# Nanobody substitutions against a Mucilaginibacter fasciclin domain-containing protein

A cysteine on a helix, with leucine, threonine and glutamate nearby, marks the site examined on this fasciclin domain-containing protein from Mucilaginibacter. The binder is a nanobody (VHH). All structures and effects on binding reported here come from computation, not experiment.

Target sequence: MKKLLLIFLTLLFANTMFAQRIAIPTTPVTDSIKARRLSKNEMKEVDGIKMGTGWDVVENVHRAPKFTILFDALRASGLIATFKSRGPFTVFAPDNTAFEAMPNGRLDTLMKKAHQLELTCILAGHAVPGSLNIKQLAKKINSNKGAYKLTTLAGTKLTAKLDNEDVVLIDELGNEGKITTADIKQSNGLIHVITKVLLPKNNAI

Starting nanobody: EVQLVESGGGLVQAGESLRLSCAASGSISTNAFYGWYRQPPGKQREGVAAILLLGITVYAESVKGRFAISKANAKNTVYLQMNSLRPEDTAVYYCKVFQGPDAYWGQGTQVTVSS

Modelled complex:
């Protein structure tokens, strides 16, 4: 019990000191990656992205003008409570343009009540457990001979690769989504904005 | 290959409960997506409940608060506890397992809720 108490007190001091006094040098991941990054602890509207580190994934997506379709889809799929939970989650978030690029009628069909669990699978296929920033993702790509496999909350697979200076995600159908704005910190995880809705191979649930 | 067998269906009175089971055999990942679906008479198959990675559960609005999905990993079995049943819950209930890229369906079990 005394060792547990000492560890607890040390963690309290370390947290305070870490938050105020220890600066971990930031490696400029943007030197080799084209994706735009928002600064830590900053609330900004950049290209219609308005997010703050004090809010969870759902709150930030709800408040961001470029993510109105994603928010509606999260609600329709029953995933609001999931992405408000503690996490951490890494979410590859399609913006409105990415959703609008889906085949004609596909989004309208997915939003129907009868297709709720199909939409759930697709949206859960945009999140992985844990916190995986763009630097870590690039490092894992390089360490895995240029292709790093991710298992999503839906149990689907994504392949992360570098395409020139872009970090790209390849879905199970071979379609490619580019990360354009990376490392958007949430109270319960990270958002990376992507250019395409990622799909599973057997998406017809 | 994966084979799914549903059981636990039957005829019940409105307000009663049933528990459906789906026993899975074959090569199944612990990361598989599990879902319960139903096809009411004359209607399209619709999703009822899903259990995702990390034990995350999702429900159709029409069954939220009345149905509960669960999984017994040691038995490769997924369950649907159906409480406060209504005549509109009458359908053939199907289990689905998705482990990308493959999806597998059971044969279905009939649930009939009389008023």
């Amino acid at each position: 019990m005394k060792k547990l108490l000492l560890i607890f007190l040390t963690l309290l001091f370390a947290n305070t000191m870490f938050a105020q006094r220890i600066a971990i040098p930031t490696t400029p991941v943007t030197d080799s990656i084209k994706a735009r990054r928002l600064s830590k602890n900053e609330m900004k509207e950049v290209d219609g992205i308005k997010m703050g580190t004090g809010w969870d994934v759902v709150e930030n997506v709800h408040r961001a003008p470029k993510f109105t379709i994603l928010f509606d889809a999260l609600r329709a799929s029953g995933l609001i409570a999931t992405f408000k939970s503690r996490g951490p989650f890494t979410v590859f978030a399609p913006d409105n343009t990415a959703f609008e690029a889906m085949p004609n009628g596909r989004l309208d069909t997915l939003m129907k009540k009868a297709h709720q669990l199909e939409l759930t699978c697709i949206l859960a296929g945009h999140a992985v457990p844990g916190s995986l920033n763009i630097k870590q993702l690039a490092k894992k790509i390089n360490s895995n001979k240029g292709a790093y496999k991710l298992t999503t909350l839906a149990g689907t697979k994504l392949t992360a690769k570098l395409d020139n200076e872009d970090v790209v995600l390849i879905d199970e159908l071979g379609n490619e989504g580019k990360i354009t704005t990376a490392d958007i910190k949430q109270s319960n995880g990270l958002i990376h904005v992507i250019t395409k809705v990622l799909l599973p191979k057997n998406n017809a649930i | 290959e994966v084979q799914l067998v549903e059981s636990g269906g039957g005829l019940v009175q409105a307000g009663e409960s049933l528990r459906l089971s789906c026993a899975a055999s074959g090569s199944i990942s612990t990361n598989a997506f599990y879902g319960w679906y139903r096809q009411p008479p004359g209607k399209q198959r619709e999703g009822v409940a899903a259990i995702l990675l990390l034990g995350i559960t999702v429900y159709a609005e029409s069954v939220k608060g009345r149905f509960a999905i669960s999984k017994a990993n040691a038995k490769n079995t997924v369950y649907l506890q159906m409480n406060s049943l209504r005549p509109e819950d009458t359908a053939v209930y199907y289990c689905k397992v998705f482990q990308g890229p493959d999806a597998y369906w059971g044969q279905g079990t009939q649930v009939t809720v009389s008023s």

Numbering is sequential along each chain and follows no antibody scheme. Initially, binder F33 (CDR1) and F98 (CDR3) meet the target's cysteine, C121, while framework Y37 rests against target L117. CDR2 covers target T82, T120, P129 and L153, and CDR3 reaches target K201 and N202. Each mutant is made from, and compared with, the running best.

## 1. V to Q at position 58, F to L at position 98

Predicted binding is essentially unchanged, and the starting design stays. In CDR2, Q58 keeps valine's contact with target T120, reaches L79, and hydrogen bonds to T82 and the G78 backbone. In CDR3, L98 only grazes target C121 and T156, which phenylalanine lay against. Gains and losses may cancel.

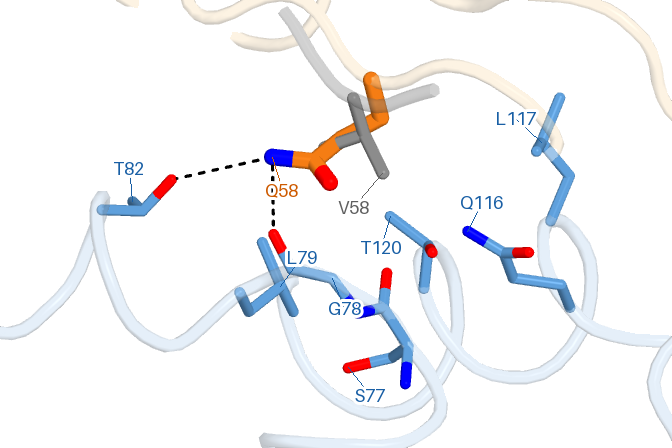
V to Q at position 58 near target G78, L79, T82 and T120, with the old side chain gray, the new one orange and target residues blue. The close-ups each come from a single predicted structure, whose polar contacts are dashed; the text goes by what most predictions agree on, which may be fewer bonds.

## 2. G to E at position 100

Predicted affinity decreases sharply. This CDR3 glycine lightly brushes target G155 and E172, whereas the mutant cannot be placed reliably. A long side chain may not fit here, and an acidic one could also repel E172.

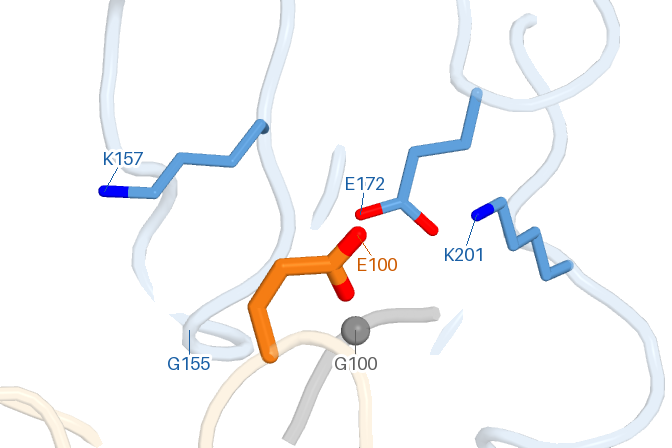
G to E at position 100, with target G155, K157, E172 and K201.

## 3. P to F at position 101

The mutant comes out far behind in the prediction. P101 in CDR3 lies against target K201 and forms a backbone hydrogen bond to N202. With phenylalanine, no dependable binding arrangement emerges. Proline's ring may hold the loop in a shape that suits these contacts.

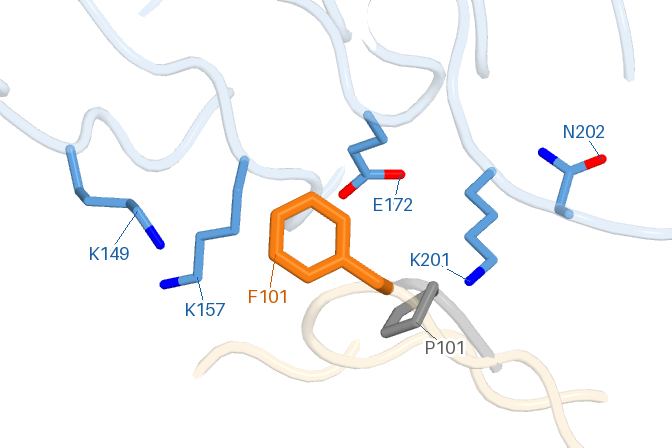
P to F at position 101, with target E172, K201 and N202.

## 4. F to M at position 33, P to T at position 101

The modelled interface deteriorates severely. M33 meets target A154 and G155 instead of C121, and T101 keeps no lasting contact. Binder F98 also loses target P200 and N202. Losing the proline may again matter, although the two effects cannot be separated.

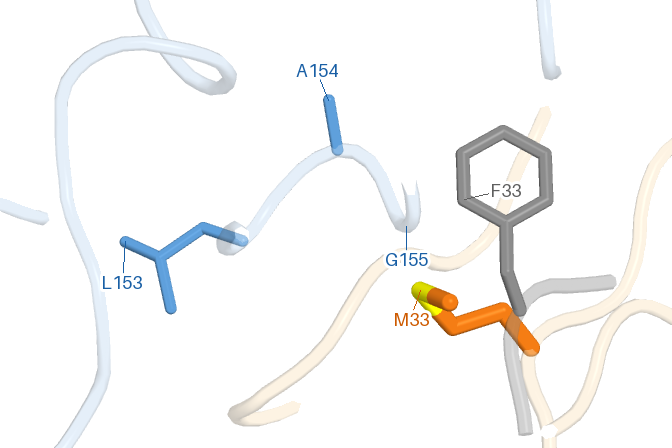
F to M at position 33, with the old binder laid onto the new pose, beside target L153, A154 and G155.

## 5. K to T at position 96

This substitution is expected to reduce affinity. K96, at the base of CDR3, only skims target A204, and threonine makes no stable contact. Binder F98 exchanges target P200 for I205. These small shifts do not clearly explain the result.

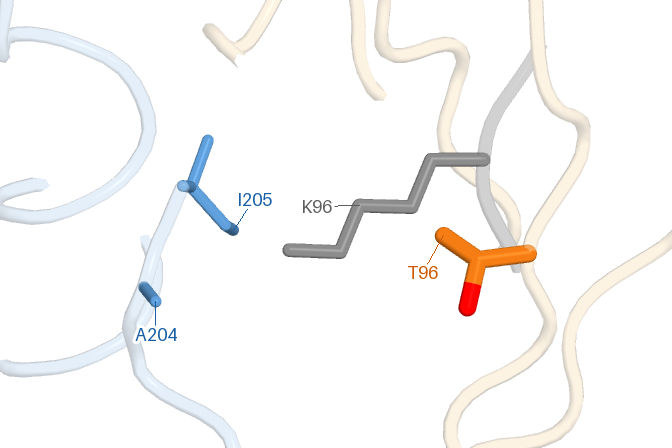
K to T at position 96, with target A204 and I205.

## 6. F to L at position 33, L to F at position 53

Predicted binding is reduced. L33 leaves target C121 for A154 and I205. In CDR2, F53 retains the backbone hydrogen bond and contact with target L153 but loses P129. Binder Y37 gains a hydrogen bond to the target I205 backbone, apparently too little to offset the lost nonpolar contacts.

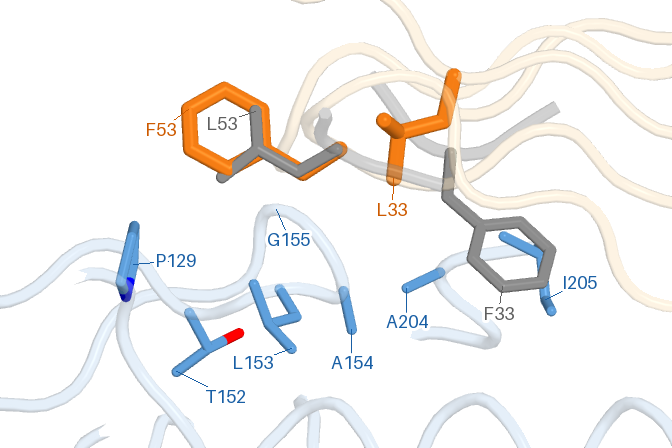
L to F at position 53 and F to L at position 33, with target P129, L153, A154 and I205.

## 7. V to T at position 58

The threonine mutant comes out behind in the prediction. It keeps target T120 and hydrogen bonds to the S77 backbone, but no longer lies against G78, and binder L54 loses target P129. Burying a hydroxyl in place of a methyl group may cost more than the new bond returns.

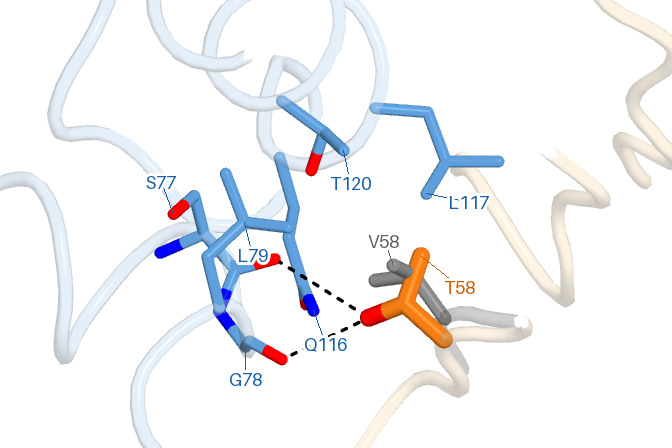
V to T at position 58, with target S77, G78 and T120.

## 8. G to S at position 100

Predicted binding is improved, and this mutant becomes the running best. Where glycine scarcely met target E172, serine hydrogen bonds to it. A small, neutral donor plausibly reaches the carboxylate without crowding it. Binder L52 also gains target T120, while binder F98 gives up target P200 and N202.

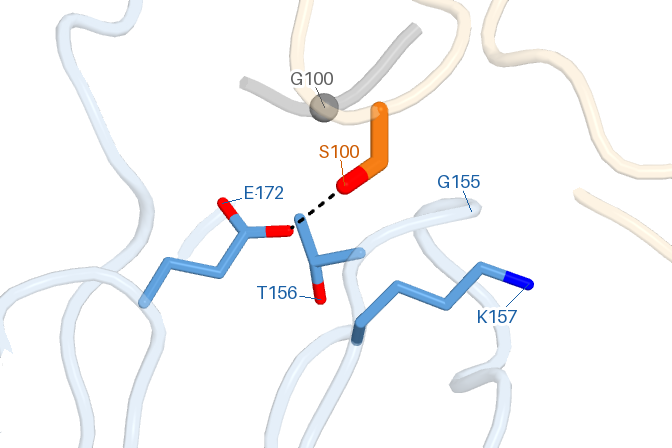
G to S at position 100, with target G155, K157 and E172.

## 9. A to S at position 103

Predicted affinity decreases, so alanine stays. This CDR3 residue has no persistent target contact, whereas serine hydrogen bonds to the target N202 backbone. The contacts do not account for the decline.

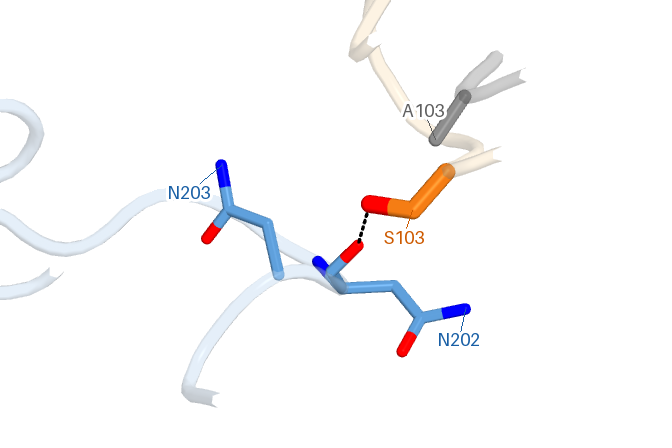
A to S at position 103, with target N202 and N203.

## 10. V to S at position 58

The modelled interface deteriorates. Serine keeps valine's contact with target T120 and adds hydrogen bonds to it and the S77 backbone, but binder L52 loses T120. As with threonine, a short polar side chain seems a poor replacement for valine's nonpolar surface.

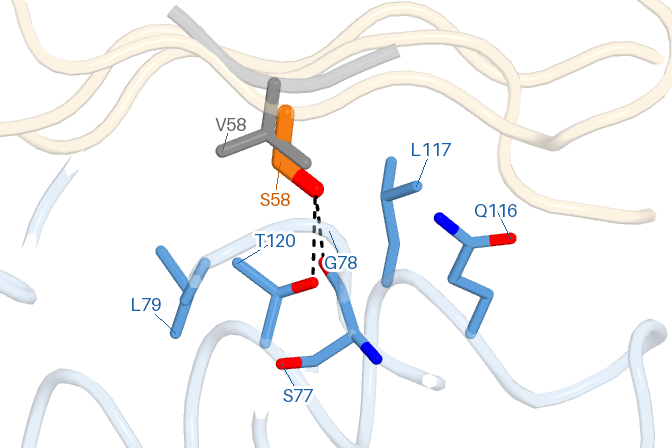
V to S at position 58, with target S77, L79 and T120.

## 11. S to R at position 100

Arginine is expected to reduce affinity greatly. It replaces serine's hydrogen bond to target E172 with a salt bridge, but lies against target K157 and brings its positive charge close to K149. Long side chains of either charge fare badly here, suggesting limited room among mixed charges.

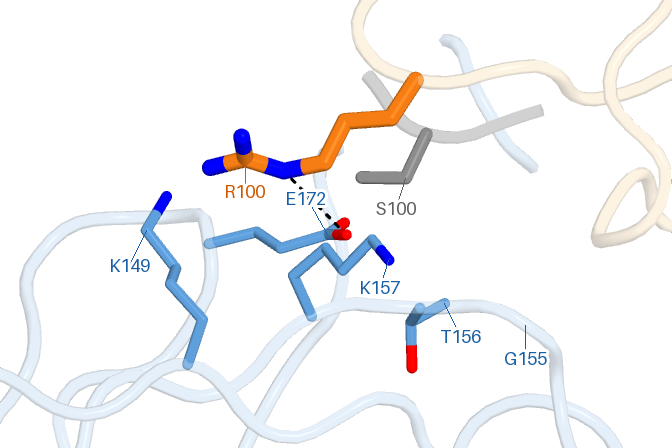
S to R at position 100, with target K149, K157 and E172.

## 12. F to W at position 98

The modelled interface improves, and W98 joins S100 in the running best. Phenylalanine at this stage contacts target T156, whereas tryptophan rests on C121. In the binder framework, Y37 gains contact and a hydrogen bond with target E118, and Q44 reaches target A114. The larger ring may seat the nanobody better along this helical stretch.

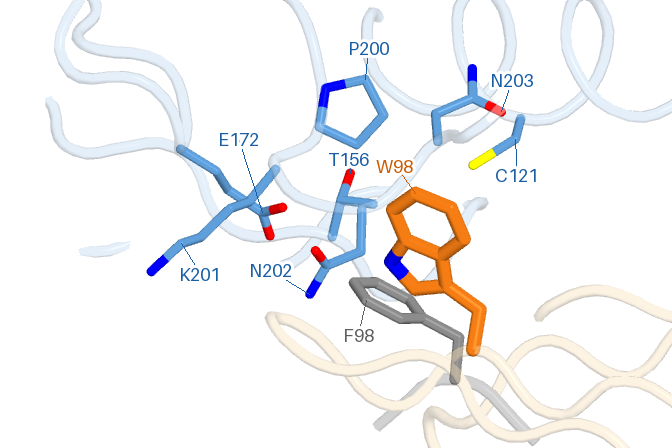
F to W at position 98, with target C121, T156, N202 and N203.

## 13. F to I at position 33, I to V at position 56

Predicted binding is greatly reduced. I33 keeps target A154 but trades C121 for G155, and V56 in CDR2 keeps target T82 but loses L153. The recently gained contacts of binder Y37 and Q44 disappear, despite a new backbone hydrogen bond from binder E61 to target Q116. Shrinking both side chains may leave the interface underfilled.

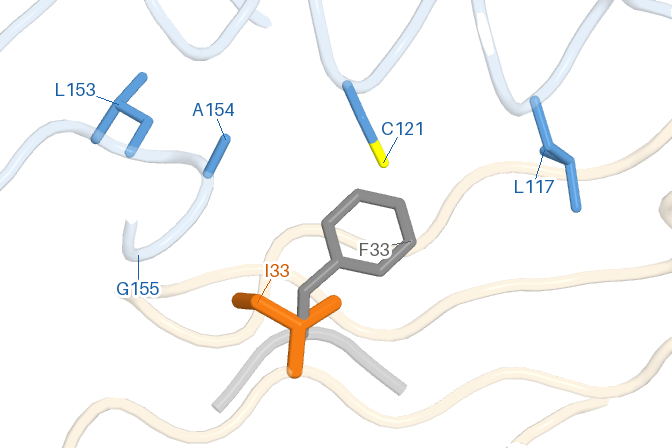
F to I at position 33, with target C121, A154 and G155.

## 14. L to F at position 52, L to Q at position 53

Predicted affinity falls steeply. F52 keeps target T120 but loses L153. Q53 lacks leucine's backbone hydrogen bond to target L153 and only brushes that region. Binder L54 also loses L153, and binder W98 leaves target C121. The pair appears to loosen CDR2's fit against this largely nonpolar patch.

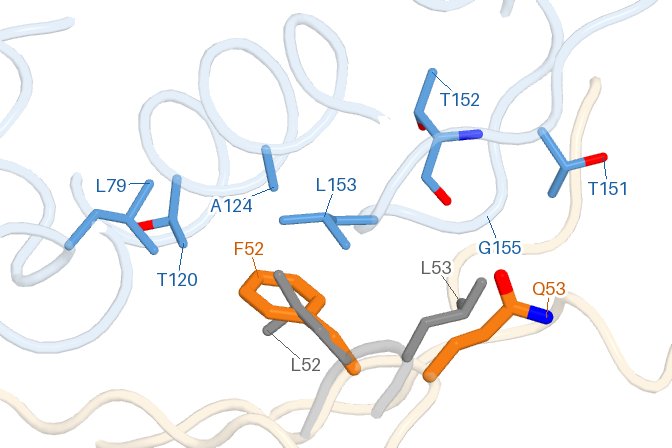
L to Q at position 53 and L to F at position 52, with target T120, T151, L153 and G155.

## 15. L to P at position 53, I to F at position 56

This mutant comes out ahead in the prediction, and both substitutions enter the running best. P53 gives up leucine's contacts with target L153 and G155, including the backbone hydrogen bond, and settles against A154. F56 keeps target T82 and exchanges L153 for F89. Binder V58 gains target L79, and binder K96 forms a salt bridge with target E118. Aromatic contact and a stiffer loop may both help, but neither substitution is tested alone.

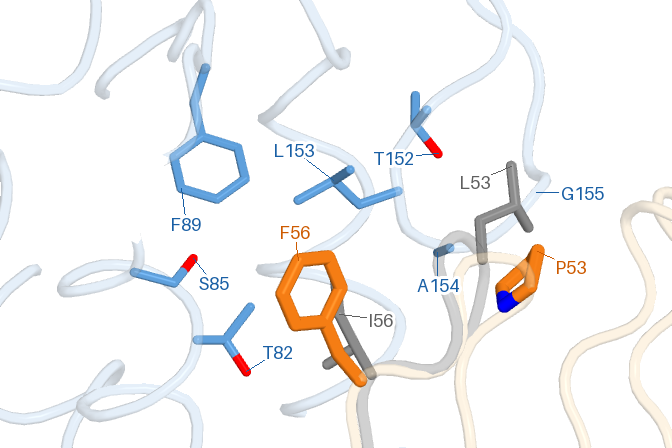
L to P at position 53 and I to F at position 56, with target T82, F89, L153 and A154.

## 16. D to R at position 102

Predicted binding is about the same, and aspartate is retained. Both residues make only glancing contact with target N202, so this CDR3 position seems too peripheral for charge reversal to matter.

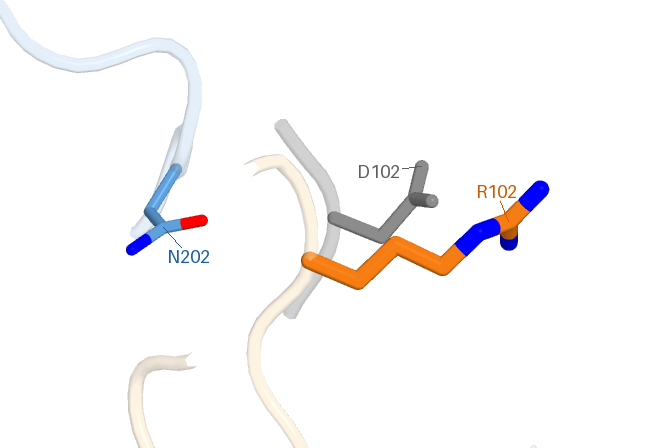
D to R at position 102, with target N202.

## Final design

The best design overall is mutant 15, which carries P53, F56, W98 and S100. Its predicted binding is far better than that of the starting nanobody, and its interface is modelled with confidence.

Final nanobody: EVQLVESGGGLVQAGESLRLSCAASGSISTNAFYGWYRQPPGKQREGVAAILPLGFTVYAESVKGRFAISKANAKNTVYLQMNSLRPEDTAVYYCKVWQSPDAYWGQGTQVTVSS

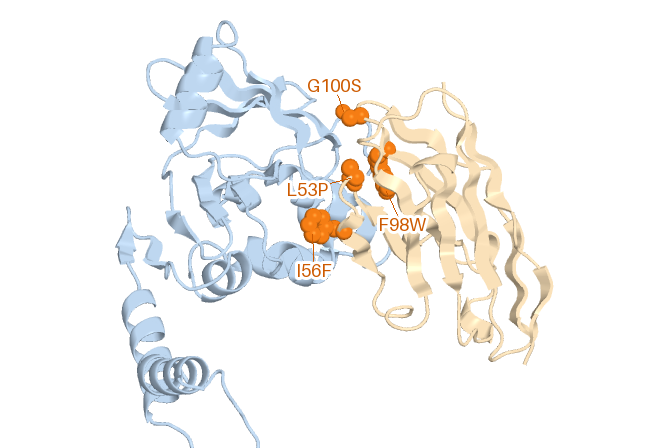
The final complex, with the target pale blue, the binder pale orange and side chains that differ from the start as orange spheres.

## What the predictions favor

At the center, the predictions favor aromatic side chains around target C121. Binder W98 covers it and, in the final model, hydrogen bonds to target N203. Binder F33 spans target T120, C121 and A154; every mutant replacing it falls behind, though always alongside another substitution.

CDR2 does best with largely nonpolar side chains: binder L52 against target L153, P53 against A154, L54 against P129, F56 against T82 and F89, and V58 against G78, L79 and T120. The evidence for P53 and F56 applies to the pair.

The favored polar contacts are specific. Target E172 suits a small neutral donor at binder position 100, and target E118 pairs with binder Y37 and K96. Binder P101 is worth keeping beside target K201 and N202.

The predictions argue against long charged side chains at binder position 100, short hydroxyl-bearing ones at 58, serine at 103, and removal of K96 or P101. An added hydrogen bond or salt bridge does not by itself ensure higher predicted affinity.